# Minibinder variants against an anti-sigma factor antagonist

The target was an anti-sigma factor antagonist from the Bacteroidota/Chlorobiota group.

Target sequence: MLTIDHISDGVIRLSGRFDAAQADMAMKELENVSDDTTLDFEELAYISSMGLGILIKTHKQLQEKGKVMRIINVNKHIKDVFRFTSLDKIFKIE

Starting binder sequence: GSEFEESSELEAASKKLIALIEREEKFNPGGFTREEYRGLVRAARRKGKSIEEAVRLIARLFELDDEEREILRRRMEKVAAAL

All structures and binding outcomes were computed, not measured.

## 1. E22M/L61Q

The E22M/L61Q substitutions sharply reduced predicted affinity and were discarded. In the starting binder, E22 (helix 1) had packed against target I56 and formed a salt bridge with target K60. Binder L61 (helix 3) had nestled among target S48, S49, L52 and V81. The variant could not be placed reliably, perhaps because it both removed a charge pair and put a polar amide in a hydrophobic site.

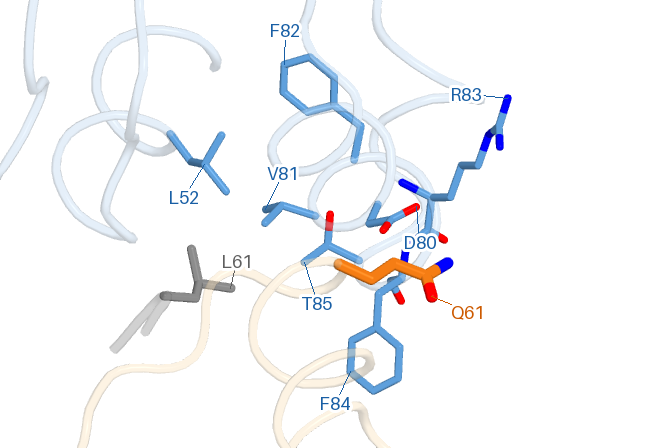
L61Q overlaid on the earlier pose near target L52, V81 and F84, with the old side chain gray, the new one orange and target residues blue. Dashes in these pictures mark polar contacts in a single prediction; a bond that most other predictions lack is treated as absent in the text.

## 2. F32L/K49Y

Within the binder, F32L/K49Y increased predicted affinity, and both changes were kept. Loop residue K49 had paired with target D80 but lay near the like-charged target K76. Tyrosine hydrogen-bonded to D80 and packed against it and target F84, plausibly adding buried surface while relieving repulsion. Loop position 32 made no lasting target contact, although its contribution was not tested separately.

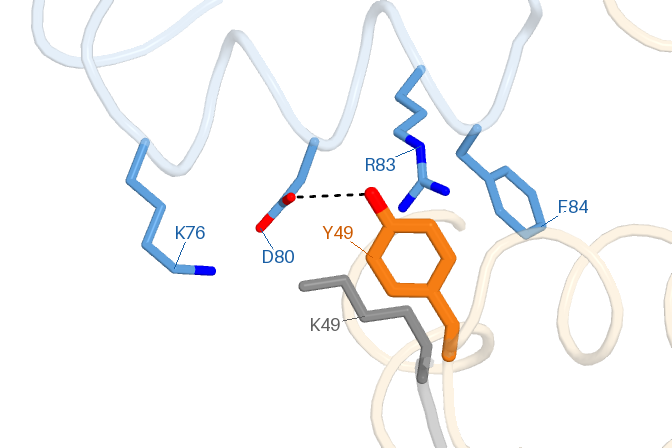
K49Y with target K76, D80, R83 and F84.

## 3. L17Y/L57F

The predicted affinity conferred by L17Y/L57F trailed far behind that of the best design so far. Binder L17 (helix 1) had rested on target F84 and T85, whereas tyrosine made no stable contact. At position 57 (helix 3), phenylalanine kept target D80 but exchanged F84 for H77. Both leucine contacts with F84 were thus lost, suggesting that the larger rings fitted poorly around it.

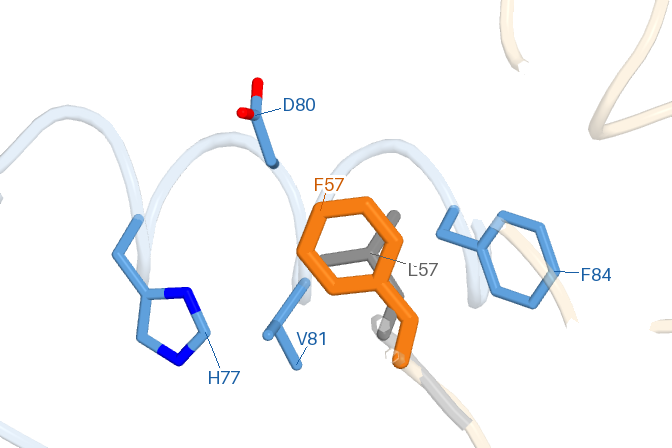
L57F with target H77, D80, V81 and F84.

## 4. R60S

In the R60S variant, predicted recognition of the target was better, and the change was carried forward. Binder R60 (helix 3) had packed against target Y46 and H77. Serine gave up that packing, preserved the backbone hydrogen bond to Y46 and added a hydrogen bond to H77. A small polar side chain appeared to suit this site.

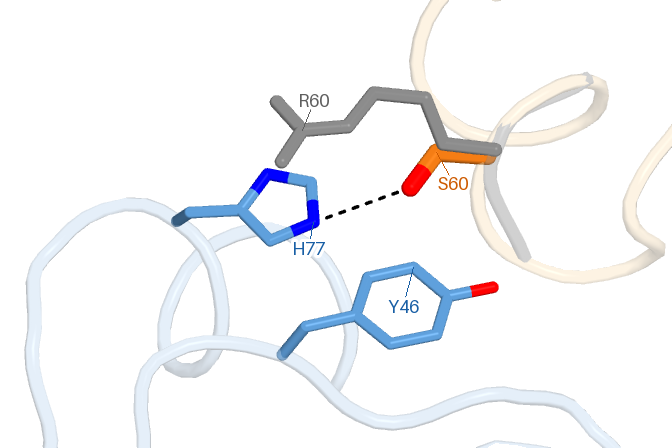
R60S with target Y46 and H77.

## 5. E3P/F27L

The E3P/F27L substitutions greatly reduced modelled affinity and were dropped. Neither loop position held a target contact before or after, and binder E63 gained a hydrogen bond to target S48. The contacts did not explain the loss.

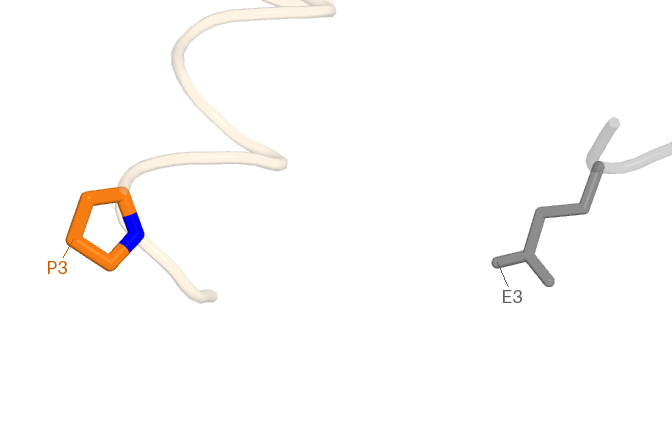
E3P, with the old binder overlaid on the new pose and no target residue close enough to draw.

## 6. Y49Q/E63Q

Within the binder, Y49Q/E63Q markedly decreased predicted affinity. Y49 had hydrogen-bonded to target D80 and R83 and packed against both and F84. Glutamine retained only the F84 contact and a bond to the D80 backbone. In the loop after helix 3, Q63 removed a like-charge pairing with target D19 but loosened the packing on target S48. Lost packing may have outweighed any electrostatic relief.

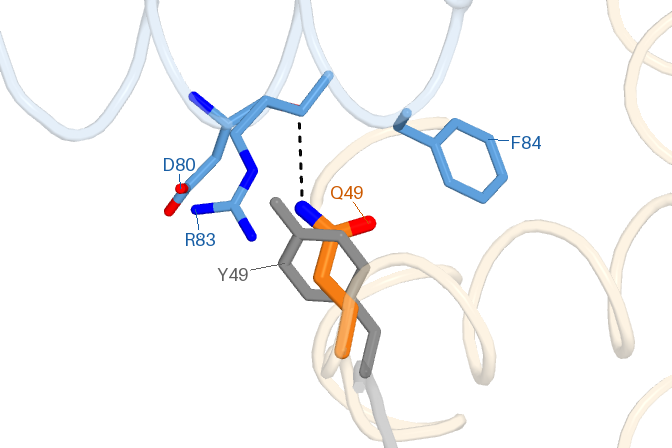
Y49Q with target D80, R83 and F84.

## 7. E22D

The computed affinity conferred by E22D trailed that of the best design so far. Aspartate preserved the salt bridge with target K60 but, being one methylene shorter, no longer packed against target I56. This single change suggested that glutamate's length mattered, and that charge alone was insufficient.

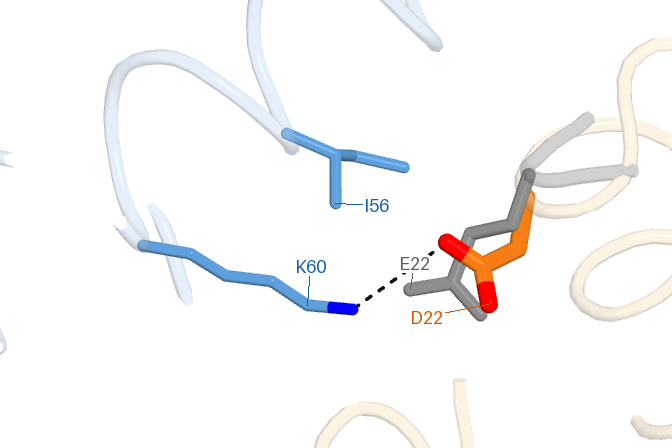
E22D with target I56 and K60.

## 8. E24G/L57I

In the E24G/L57I variant, predicted recognition was essentially intact, but neither change was adopted. Binder loop residue E24 had packed on target M50 and formed a salt bridge with target K57; glycine only grazed M50. Binder I57 kept leucine's contacts with target D80 and F84 and added V81. Either both changes mattered little or their effects cancelled.

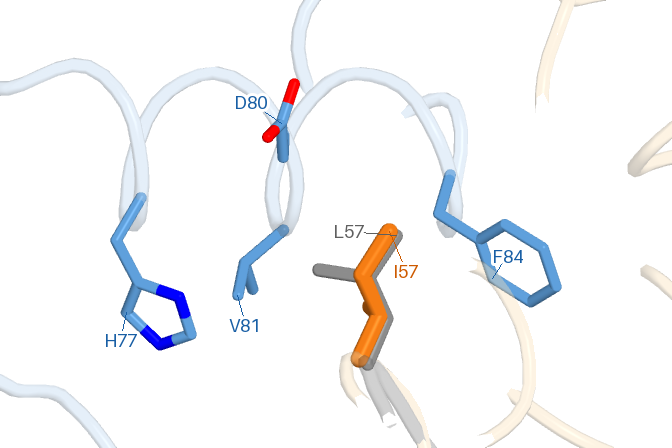
L57I with target H77, D80, V81 and F84.

## 9. Y49M/R56D

The Y49M/R56D substitutions were roughly neutral for predicted affinity and were not kept. Methionine lost tyrosine's hydrogen bonds and only brushed target F84, while position 56 (helix 3) made no sustained contact in either form. Binder K47 and S60 also lost hydrogen bonds. However, binder L40 and A43 now packed on F84, and binder L57 on target V81, which may have compensated.

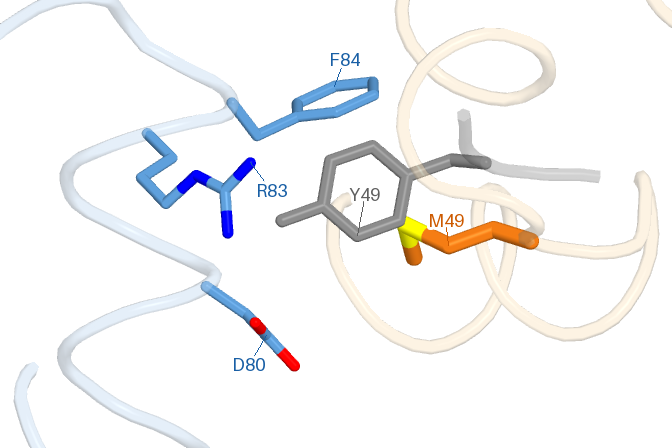
Y49M with target D80, R83 and F84.

## 10. L17V/S60V

Within the binder, L17V/S60V strongly decreased expected affinity. The shorter V17 no longer reached target F84. Binder V60 kept the backbone bond to target Y46 and packed against it, but lacked the hydroxyl that had bonded to target H77. Either loss could have contributed, as could binder K47 moving near the like-charged target K89.

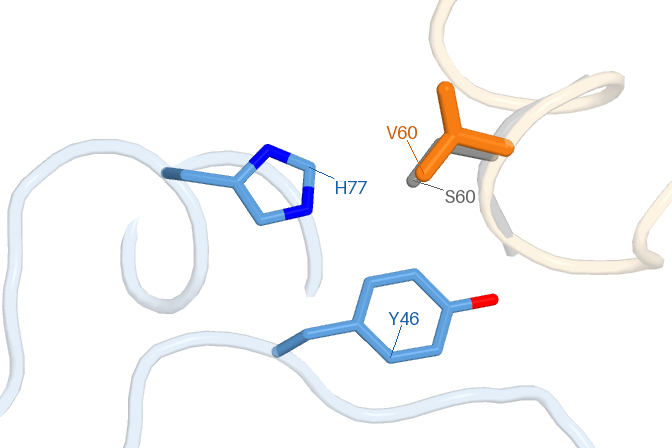
S60V with target Y46 and H77.

## 11. I21Y/S60I

The predicted affinity conferred by I21Y/S60I fell far below that of the best design so far. Binder I21 (helix 1) had packed on target S49 and L52, whereas tyrosine lay against target M27, M50 and I54. Binder I60, like valine, lost the bond to target H77. Binder L17 also left target F84, and the salt bridge from binder E22 to target K60 broke, suggesting that the added bulk had shifted the binder.

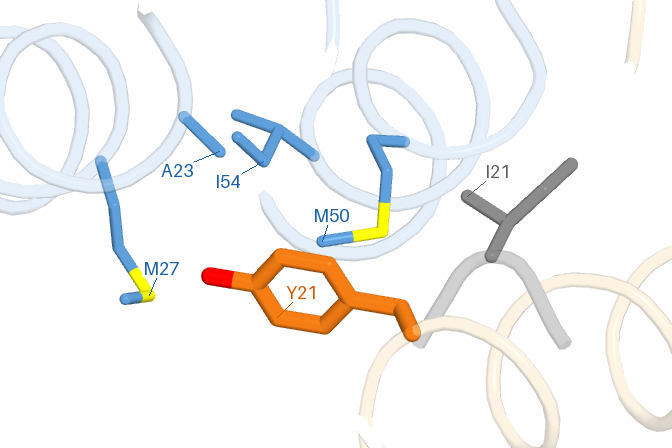
I21Y near target M27, M50 and I54, with the old binder overlaid on the new pose.

## 12. E3P/G39A

In the E3P/G39A variant, modelled recognition was better, and both changes were retained. Neither position engaged the target before or after, so the contacts offered no explanation. Alanine generally favors helices more than glycine and may have steadied helix 2. The contrast with variant 5 hinted that F27L had been the liability there, although no change was tested alone.

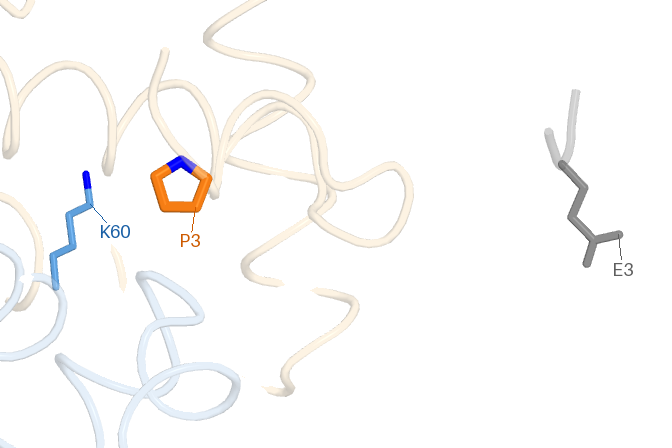
E3P near target K60, with the old binder overlaid on the new pose.

## 13. E5V/L57I

The E5V/L57I substitutions were about neutral for predicted affinity and were set aside. Binder loop position 5, previously out of contact, just grazed target K89. Binder I57 again added target V81 to its D80 and F84 contacts, and binder A44 reached F84. Together with variant 8, this suggested that isoleucine was tolerated without clear benefit.

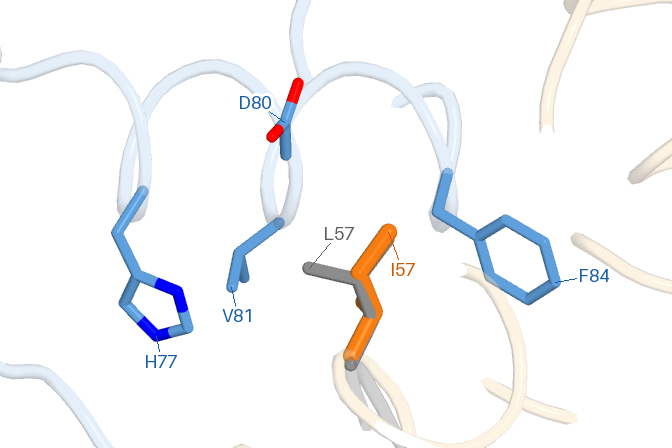
L57I with target H77, D80, V81 and F84.

## 14. E9K/I21E

Within the binder, E9K/I21E severely decreased predicted affinity, and no reliable binding arrangement emerged. Loop residue E9 had made no persistent contact, whereas I21 had packed against target S49 and L52. The cost of burying a carboxylate beside that leucine was the likelier cause, though the charge reversal at position 9 could not be excluded.

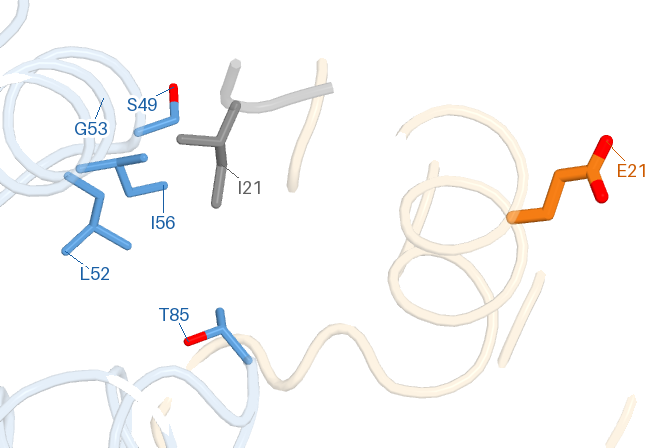
I21E overlaid on the earlier pose near target S49, L52 and I56.

## 15. Y49A/R56Y

The computed affinity conferred by Y49A/R56Y was far below that of the best design so far. Alanine abandoned all of tyrosine's contacts with target D80, R83 and F84. Binder R56, which in the best design so far hydrogen-bonded to target H77, gave way to a ring that only packed there. Binder K47 also lost its bond to the F84 backbone. Unlike in variant 9, no new packing on F84 appeared, which may explain the different outcome.

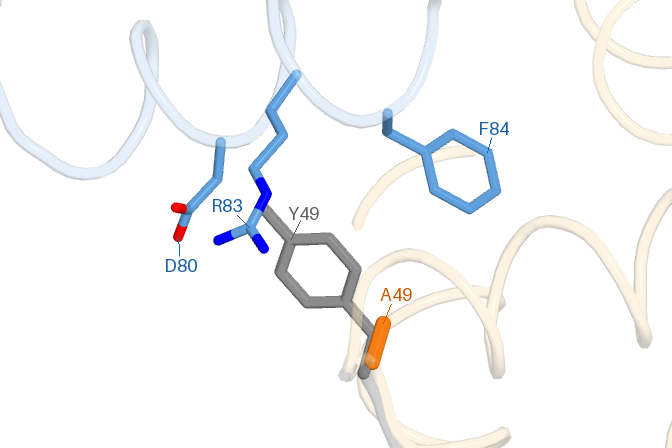
Y49A with target D80, R83 and F84.

## 16. I18V/L57K

In the I18V/L57K variant, predicted recognition was much poorer. Binder I18 (helix 1) had packed on target L87, which the smaller valine scarcely reached. Lysine at binder position 57 formed a salt bridge with target D80 and still touched F84, but binder S60 lost its bond to target H77. The new charge pair apparently could not offset these losses or the cost of placing a charge at a hydrophobic site.

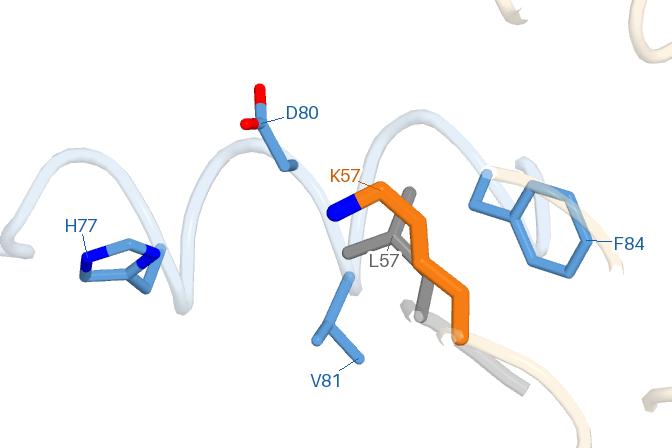
L57K with target H77, D80, V81 and F84.

## 17. E22K/E63F

The E22K/E63F substitutions substantially reduced predicted affinity. Binder K22 lost the salt bridge with target K60, which it would be expected to repel, and made only marginal contact with target I56. Binder F63 gave up the packing on target S48 and only skimmed Y46. Binder E24 also lost its salt bridge with target K57. As in variant 6, removing the like charge near target D19 did not rescue the pair.

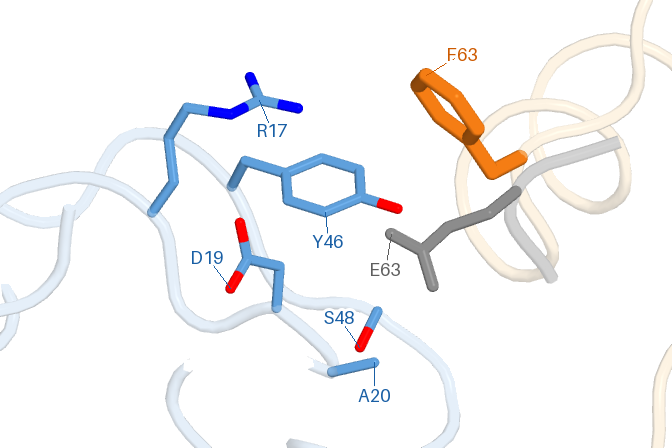
E63F with target R17, D19, A20, Y46 and S48.

## 18. F4L/E11P

Within the binder, F4L/E11P left predicted affinity about the same and was not adopted. Both loop positions had lacked stable contacts. Binder L4 now packed on target K60 and I90, P11 grazed target S86, and binder S14 bonded to the target T85 backbone. These peripheral additions apparently brought no net gain.

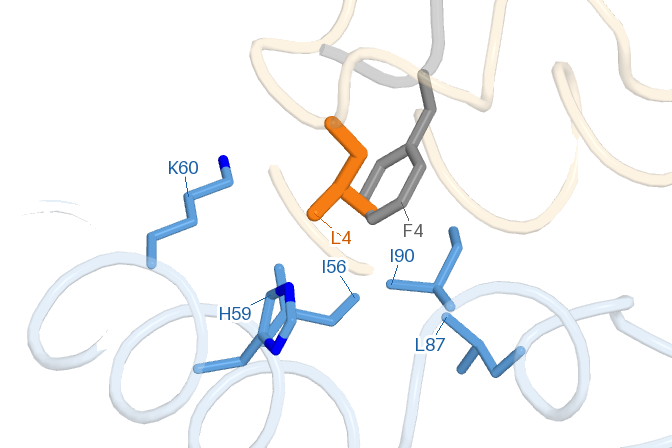
F4L with target I56, H59, K60, L87 and I90.

## Final design and target preferences

The best design overall was variant 12, carrying E3P/F32L/G39A/K49Y/R60S. Its modelled interface was confident, and its predicted binding was far better than that of the starting design.

Final binder sequence: GSPFEESSELEAASKKLIALIEREEKFNPGGLTREEYRALVRAARRKGYSIEEAVRLIASLFELDDEEREILRRRMEKVAAAL

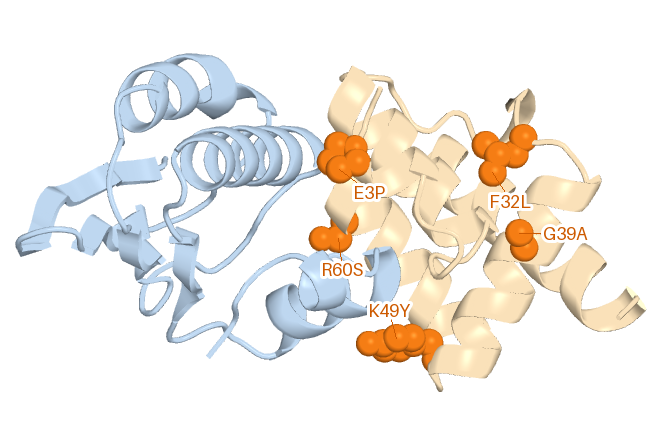
The final complex, with the target pale blue, the binder pale orange and side chains differing from the start shown as orange spheres.

The predictions favored a hydrophobic center, in which binder L17, Y49, A54, L57 and I58 surrounded target F84, I21 and L61 covered target L52, and I18 met target L87. Leucine or isoleucine suited position 57. Tyrosine at 49 combined packing with a bond to target D80, although methionine was tolerated in one variant that gained packing elsewhere.

At the rim, they favored glutamate at binder position 22, long enough to engage both target I56 and K60, and a small hydrogen-bonding serine at 60, facing target Y46 and H77. Binder K47 added hydrogen bonds around target R83, F84 and S86.

The predictions disfavored shortening or reversing the charge of binder E22, and variants with aromatic rings at 17, 21 or 57, polar or charged residues at 21, 57 or 61, smaller side chains at 17 or 18, alanine or glutamine at 49, branched hydrophobes at 60, or a replacement for E63. Because only R60S and E22D were tested alone, the other preferences remained inferences from paired changes and modelled contacts.